An antibody Fv modelled against a YozE SAM-like domain

The starting design was an antibody Fv that sat over a short loop and the neighbouring helices of its target, a YozE SAM-like domain-containing protein from Eubacteriales. All structures and binding outcomes here were computed, and none was measured. Residues are numbered sequentially along each chain rather than by an antibody scheme, and binder residues are marked heavy or light.

The target sequence: MSFYRWILKKHINTMAPVGDLARDMKEDSEFPRDGGKKKIRQYLEACHACSGCMDAFDEAWAEYARERS

The starting Fv: VH: QVQLQQSGPELVRPGASVKMSCKASGYTITSYQMHWVKQRPGQALEWIGMIDPSNGQPTLNQKFRGKATLNVDKSSNTAYMQLSSLTSEDSAVYYCARYESSYDYWGQGTTLTVSS VL: DIQMTQSPASLSASVGETVTITCRASENIGNYVTWYQQKQGKSPQLLVYNAATLAEGVPSRFSGSGSGTQFSLKINSLQPEDFGGYFCQHSEDLPATFGGGTKLEVK

Backbone model:
């Protein structure tokens, strides 16, 4: 399962910054849906995501990685 | 300055309907989710539902399906909640709350009293 | 639905004391807990979200901690304005559910 599909399934209804990220990703038609950690992080940085959004991404990716192992 | 101004107290009879409002100022109401919460004395708060600004669709707590109807009027920057088939169990204070990374702004509450 | 069990239901303390209020979630909710203050007859005021992040303008004597199923709100060196109601809320999924609340009263 890609990170994109995972975060939407897990966090679309989370009322916290990780949920904000999931909802923003759902509404972003340009989002790299099959991207890995590095590609998605670079994308968010290119979009000038705030430090709170970047922190939410790092936390979400750590959770995602734990579930895959 | 963000503010949420709710409509005044309501006294209604069982079986009636009531529509209460939550007027936003300081931001555009369709930019952030609007949530509704019920508070009865001696009980924990209950989440009623929210309106998603991206598609205008409400998401309701299953307990409130058929009871609550949520709407937004973009032109007046106002959210509405209608409660139908009122019983004494609906007597409570109802809050609207904006969600932006957290529930950062709350209305002052609307007191509903349902009495026979 | 995720249940939030808050304790104690009431608490008496003096100005200058340190108090701790706890919430337990019925299942693992990560760190997705929010704490509110509510004075009688007033709307809730955000204190802490994401278990430990202080909301804007909240005094540093407030702190939150915990993850998984157990969470705490700590108030160091109580001030007169700190007496009132406090409650937790999970935000991991919808519907949100709330703790039963704690009434903090002056001793």
């Amino acid at each position: 399962m890609s990170f994109y599909r995972w975060i939407l399934k897990k966090h679309i209804n989370t009322m916290a910054p990780v949920g904000d990220l999931a909802r923003d990703m759902k509404e972003d038609s340009e989002f790299p849906r099959d991207g890995g950690k590095k590609k998605i992080r670079q994308y968010l940085e290119a979009c000038h995501a705030c430090s709170g959004c970047m922190d939410a991404f790092d936390e979400a990716w750590a959770e995602y990685a734990r579930e895959r192992s | 300055q963000v503010q949420l101004q709710q409509s005044g107290p309501e006294l209604v009879r069982p079986g009636a309907s009531v529509k209460m409002s939550c007027k936003a100022s300081g931001y555009t109401i369709t930019s952030y989710q609007m949530h509704w919460v019920k508070q009865r004395p001696g009980q924990a708060l209950e989440w009623i539902g929210m309106i998603d600004p991206s598609n205008g669709q409400p998401t309701l707590n299953q307990k409130f399906r058929g009871k609550a109807t949520l709407n937004v009027d973009k032109s007046s920057n106002t959210a509405y909640m209608q409660l139908s088939s009122l019983t004494s169990e609906d007597s409570a204070v109802y809050y609207c709350a904006r969600y932006e990374s957290s529930y950062d702004y709350w209305g002052q509450g609307t007191t509903l009293t349902v009495s026979s | 639905d995720i249940q939030m069990t808050q304790s104690p239901a009431s608490l008496s303390a003096s100005v200058g004391e340190t108090v701790t209020i706890t919430c337990r979630a019925s299942e693992n909710i990560g760190n997705y807990v929010t704490w509110y203050q509510q004075k009688q007859g007033k709307s809730p005021q955000l204190l802490v979200y994401n278990a430990a992040t202080l909301a804007e303008g909240v005094p540093s004597r407030f702190s939150g901690s915990g993850s998984g199923t157990q969470f705490s709100l700590k108030i160091n060196s109580l001030q007169p304005e700190d007496f009132g109601g406090y409650f937790c809320q999970h935000s991991e999924d919808l519907p949100a559910t709330f703790g039963g609340g704690t009434k903090l009263e002056v001793k």

The target's Met15 lay among heavy His35, Tyr99 and Tyr103 and light Ser91 and Leu94. Light Ser91 also hydrogen bonded to the Met15 backbone, and the backbone of light Glu92 to target Thr14. Heavy Tyr99 and Ser101 hydrogen bonded to target Asp20, while light Tyr32 rested against target His11, Thr14, Ala16 and Val18.

Once tryptophan was introduced in place of heavy Ser54, the predicted interaction weakened. The serine, in CDR-H2, had only grazed target Glu27, and the mutant could not be placed reliably. A large hydrophobic ring may be a poor neighbour for that carboxylate.

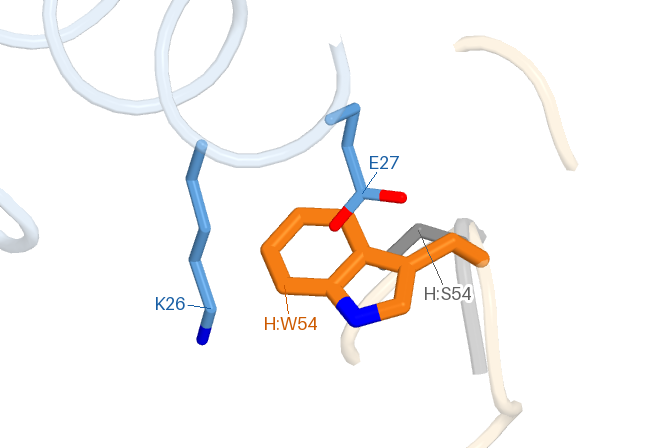
Tryptophan in place of heavy Ser54 near target Lys26 and Glu27, with the old side chain gray, the new one orange and target residues blue. Each close-up shows one of several predicted models, with close polar atoms joined by dashes; the description keeps to bonds found in a majority of the models.

When lysine was put in place of heavy Tyr99, proline in place of heavy Ser101 and glycine in place of light Ser91, predicted binding went down. All three original residues had hydrogen bonded to the target, and no dependable pose emerged without them. Proline lacks both the hydroxyl and the backbone NH that serine can offer target Asp20, but no single change could be blamed.

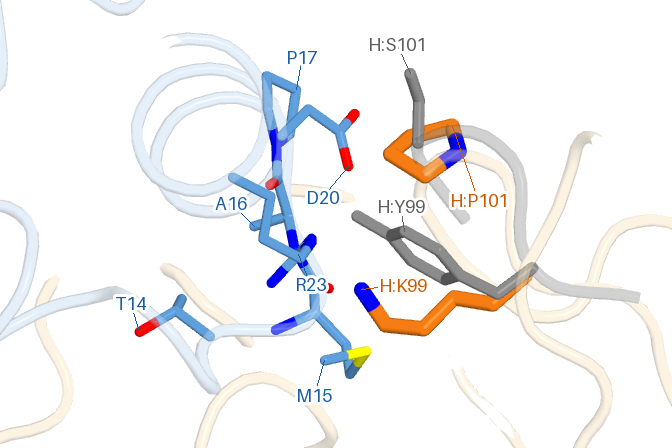
Heavy Lys99 and Pro101 laid onto the earlier pose, near target Met15, Asp20 and Arg23.

For the mutant with arginine in place of heavy Glu100 and glycine in place of light Asp93, predicted affinity stayed about level with the best design so far, still the starting one. The glutamate had made no steady contact, whereas the arginine lay against target Asp20 and formed a salt bridge with target Asp24. Light Gly93 only skimmed the target loop. Heavy Ser101 gained contact with target Pro17, and heavy Tyr99 bonded to the Met15 backbone, but Tyr99 let go of Asp20 and heavy His35 left Met15. Gains and losses may have cancelled, and neither change was kept.

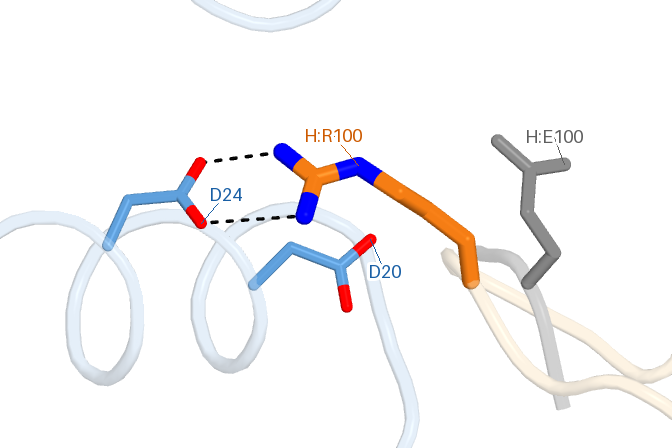
Arginine in place of heavy Glu100, with target Asp20 and Asp24.

Glutamate in place of heavy Tyr99, on its own, looked like a step backward in the prediction. The tyrosine had covered target Met15 and hydrogen bonded to Asp20 and the Ala16 backbone. The mutant's pose was uncertain, but in this setting, giving up those contacts and bringing an acid near Asp20 may have cost too much.

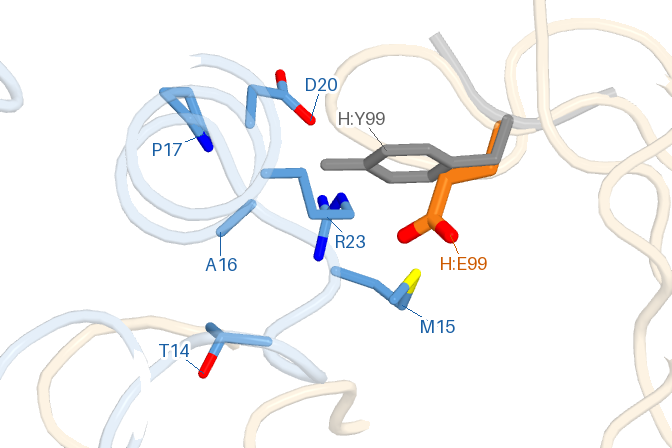
Glutamate in place of heavy Tyr99 laid onto the earlier pose, near target Met15, Asp20 and Arg23.

Carrying just glycine in place of light Asp93, the Fv was predicted to bind about as well as the best design so far. The aspartate had merely brushed target Asn13, so there was probably little to lose. The mutant's placement was uncertain, and it was set aside.

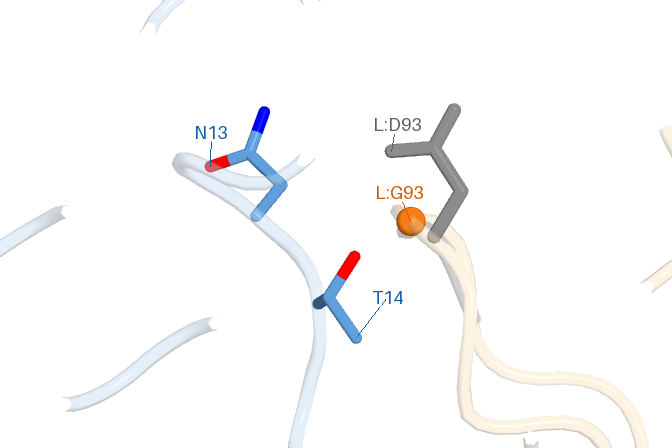
Glycine in place of light Asp93, beside target Asn13 and Thr14.

Engineered into the same design, arginine in place of light Asn50 loosened predicted binding. This CDR-L2 asparagine had sat at the edge of target Ala16 and Pro17, neither of which offers a charged partner. No trustworthy pose was found, so a poor fit for the long cation remained an inference.

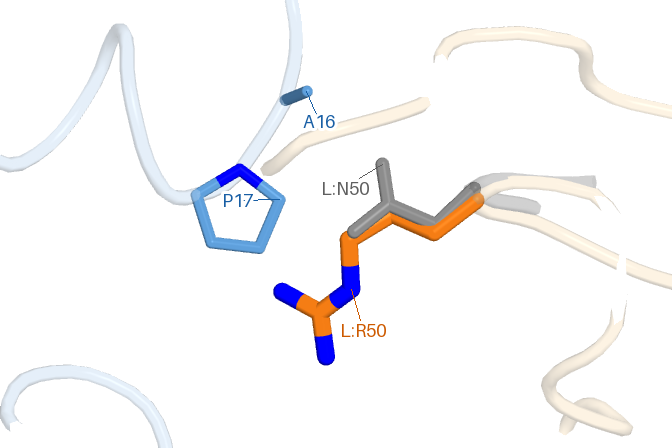
Arginine in place of light Asn50 laid onto the earlier pose, beside target Ala16 and Pro17.

Once glutamate in place of heavy Tyr99 was combined with arginine in place of heavy Glu100, the modelled interaction weakened. The arginine was evidently not enough to offset replacing the tyrosine here. Without a settled pose, there was no telling whether it still reached target Asp24.

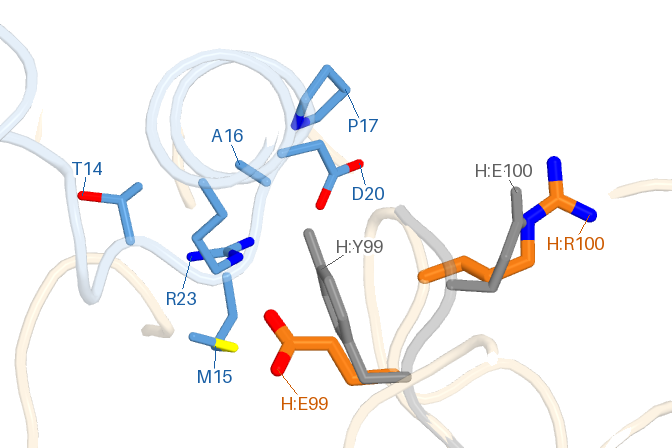
Heavy Glu99 and Arg100 laid onto the earlier pose, near target Met15, Asp20 and Arg23.

With tryptophan in place of heavy Tyr99 and tyrosine in place of light Ser91, computed binding went down. Both original residues had touched target Met15, and both replacements were larger. Crowding around the methionine was a plausible cause, although the model was too uncertain to show it.

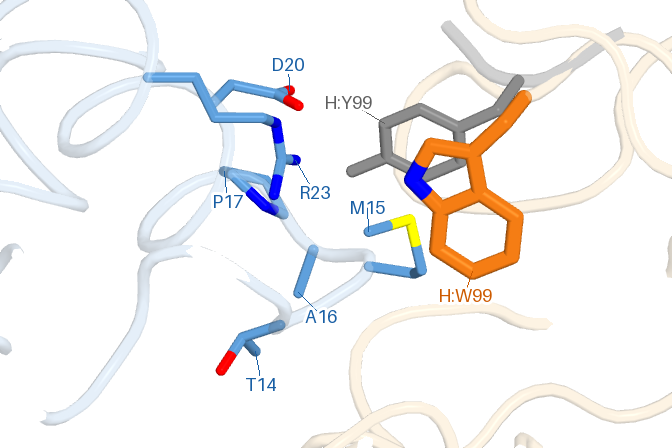
Tryptophan in place of heavy Tyr99 laid onto the earlier pose, near target Met15, Ala16 and Asp20.

For the mutant with asparagine in place of heavy Tyr99 and phenylalanine in place of heavy Tyr103, predicted affinity fell. Both tyrosines had flanked target Met15. Phenylalanine kept a ring, whereas asparagine was probably too short to make the contacts of Tyr99, but the pose was unresolved and the two effects could not be separated.

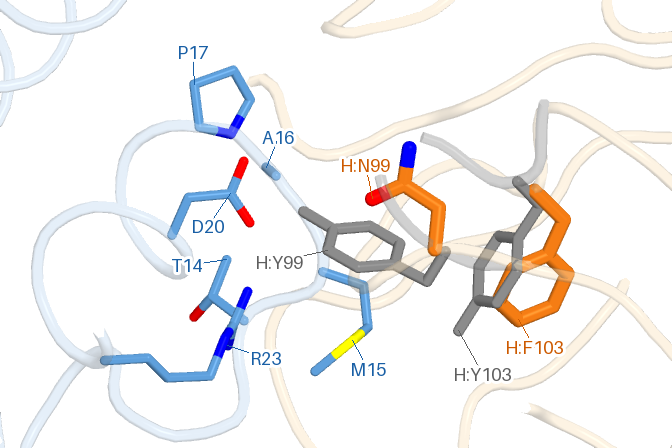
Heavy Asn99 and Phe103 laid onto the earlier pose, near target Met15, Ala16 and Asp20.

The mutant with glutamine in place of heavy His35 and phenylalanine in place of both heavy Tyr99 and Tyr103 looked, as modelled, like a step backward. It altered three walls of the pocket for target Met15 and removed the hydroxyl with which Tyr99 could hydrogen bond. Any of these might have mattered, and no reliable pose was available to decide among them.

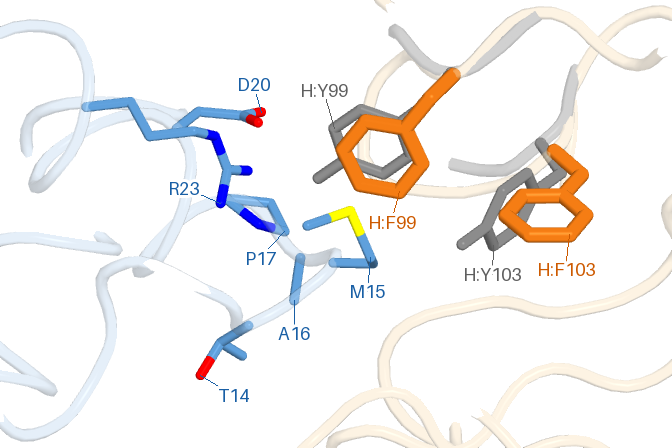
Heavy Phe99 and Phe103 laid onto the earlier pose, near target Met15, Ala16 and Asp20.

Carrying leucine in place of heavy Ser54, the Fv was probably a weaker binder than the best design so far, going by the prediction. Its placement was again unclear. Together with the tryptophan result, this suggested that a small polar residue suited the spot beside target Glu27 better than a bulky hydrophobic one.

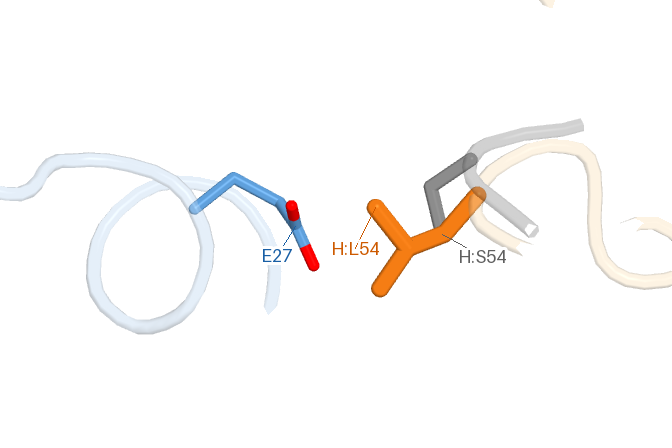
Leucine in place of heavy Ser54 laid onto the earlier pose, beside target Glu27.

Engineered together into the starting design, arginine in place of heavy Glu100 and glycine in place of both light Ser91 and Asp93 tightened predicted binding. The arginine again paired with target Asp24, and heavy Tyr99 again traded Asp20 for the Met15 backbone. Light Gly91 gave up the serine's side-chain contacts but kept the backbone-to-backbone hydrogen bond with Met15, and light Tyr49 now joined heavy Ser101 against target Pro17. The other two changes had been neutral as a pair, so Gly91 appeared to make the difference in their company, perhaps by letting the target loop settle differently. This became the best design so far.

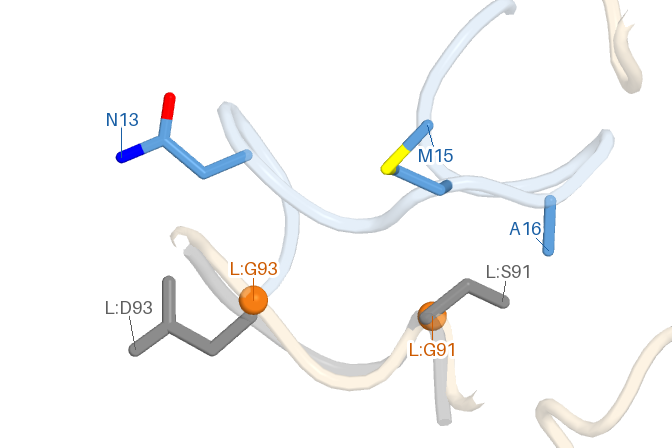
Glycine in place of light Ser91 and Asp93, with target Asn13, Met15 and Ala16.

Once asparagine in place of heavy Tyr99 and arginine in place of heavy Tyr103 were introduced into that design, the predicted interaction weakened sharply. Both rings had lain against target Met15, and Tyr99 had also bonded to the backbone of Met15 and Ala16. No credible pose remained. Lining a methionine pocket with an amide and a positive charge probably removed too much of its nonpolar surface.

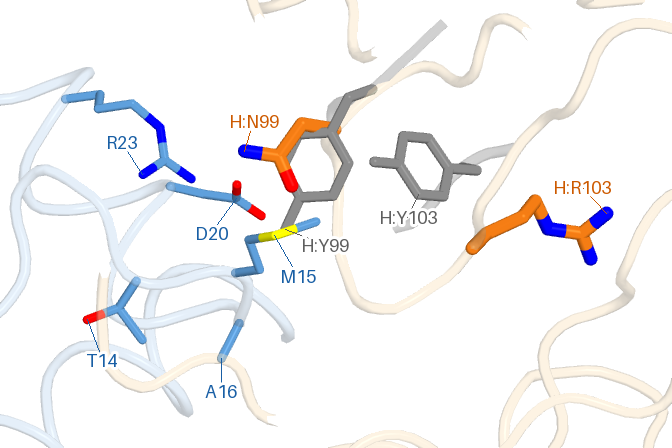
Heavy Asn99 and Arg103, with target Met15, Asp20 and Arg23.

When glutamate in place of heavy Tyr99 was applied to the design with the arginine and both glycines, predicted binding went up. The glutamate lost the tyrosine's hydrogen bonds to the target backbone but still touched Met15, and it formed a salt bridge with target Arg23, despite lying close to the like charge of Asp20. Heavy Ser101 gained a backbone hydrogen bond with target Ala16, and light Thr34 reached Met15, while heavy Arg100 released Asp20 and Asp24 and light Leu94 left Met15. The same glutamate had fared worse both alone and with Arg100, so its benefit seemed to depend on one or both light-chain glycines. It was carried forward.

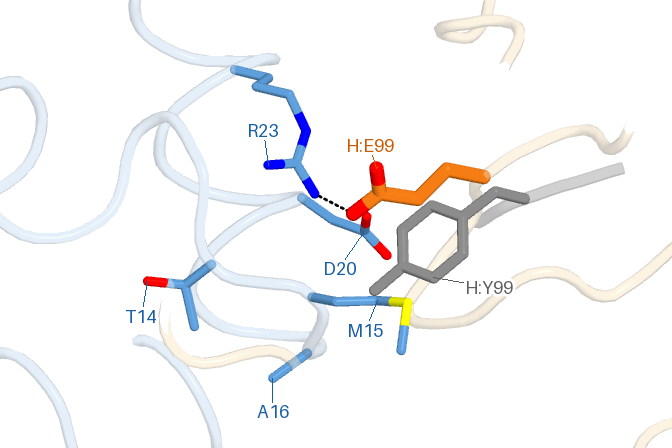
Glutamate in place of heavy Tyr99, with target Met15, Asp20 and Arg23.

For the mutant with phenylalanine in place of heavy Tyr103 and lysine in place of light Glu92, predicted affinity rose again, and both changes were kept. The phenylalanine lay against target Met15 as the tyrosine had, and the lysine, like the glutamate, only brushed target Asn13 and Thr14. Light Thr34 lost its contact with Met15. A less polar pocket or the charge reversal might have helped, but the contacts did not explain the gain.

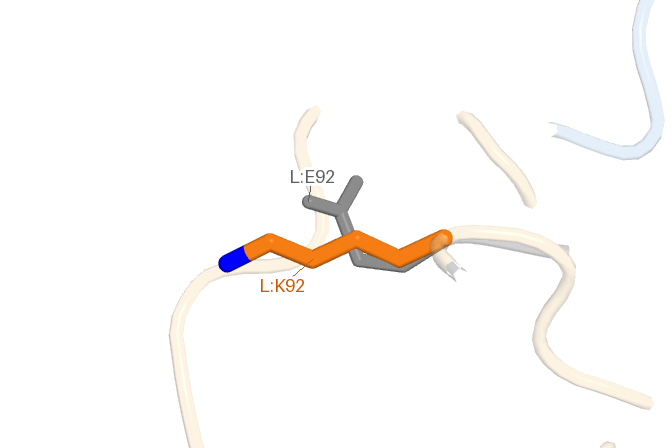
Lysine in place of light Glu92, with no target residue close enough to be drawn.

Added to that design, alanine in place of heavy Ser102 looked like a further improvement in the prediction, and it was kept. Either residue made only glancing contact with target Met15. Dropping a hydroxyl beside a nonpolar side chain may have been favourable, though no new contact accounted for the result.

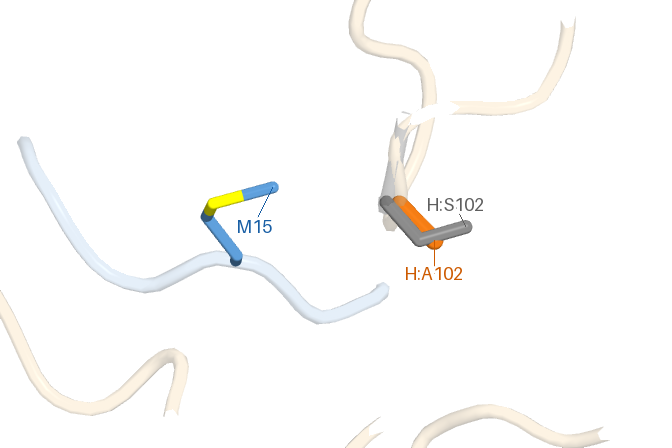
Alanine in place of heavy Ser102, beside target Met15.

That mutant was the best overall, with a confidently modelled interface and predicted binding far better than at the start. It carried heavy Glu99, Arg100, Ala102 and Phe103, and light Gly91, Lys92 and Gly93.

The final Fv: VH: QVQLQQSGPELVRPGASVKMSCKASGYTITSYQMHWVKQRPGQALEWIGMIDPSNGQPTLNQKFRGKATLNVDKSSNTAYMQLSSLTSEDSAVYYCARERSAFDYWGQGTTLTVSS VL: DIQMTQSPASLSASVGETVTITCRASENIGNYVTWYQQKQGKSPQLLVYNAATLAEGVPSRFSGSGSGTQFSLKINSLQPEDFGGYFCQHGKGLPATFGGGTKLEVK

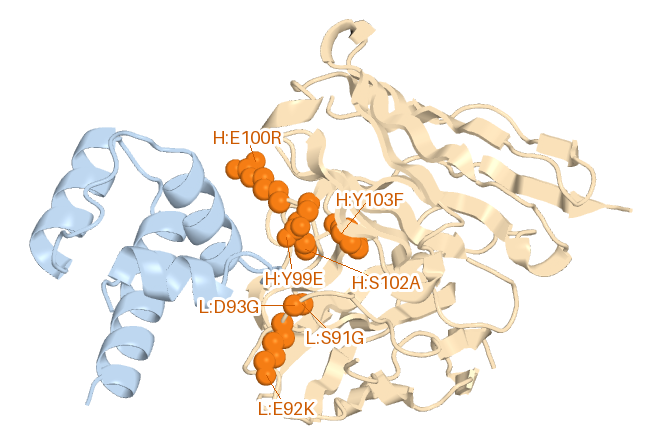
The whole final complex, with the target pale blue, the binder pale orange and side chains that differ from the start as orange spheres.

For this target, the predictions favored enclosing Met15 and hydrogen bonding to the loop around it. In the final model, the methionine was held by the ring of heavy Phe103, by heavy Glu99 and by light Gln89, with a small nonpolar residue nearby at heavy 102. The backbones of light Gly91 and Lys92 bonded to target Met15 and Thr14, and the small, polar heavy Ser101 engaged target Ala16 and Asp20. Aromatic side chains at light Tyr32 and Tyr49 covered the patch around target His11, Val18 and Pro17.

An acid at heavy 99, paired with target Arg23, was favored only in the design that already had heavy Arg100 and glycines at light 91 and 93. In the starting design, every mutant that replaced that tyrosine fared worse. The predictions argued against bulky hydrophobic residues at heavy 54 and arginine at light 50. Less directly, since these changes came in combinations, they also disfavored proline at heavy 101, larger rings crowding Met15, and polar or charged replacements for both of its flanking tyrosines at once.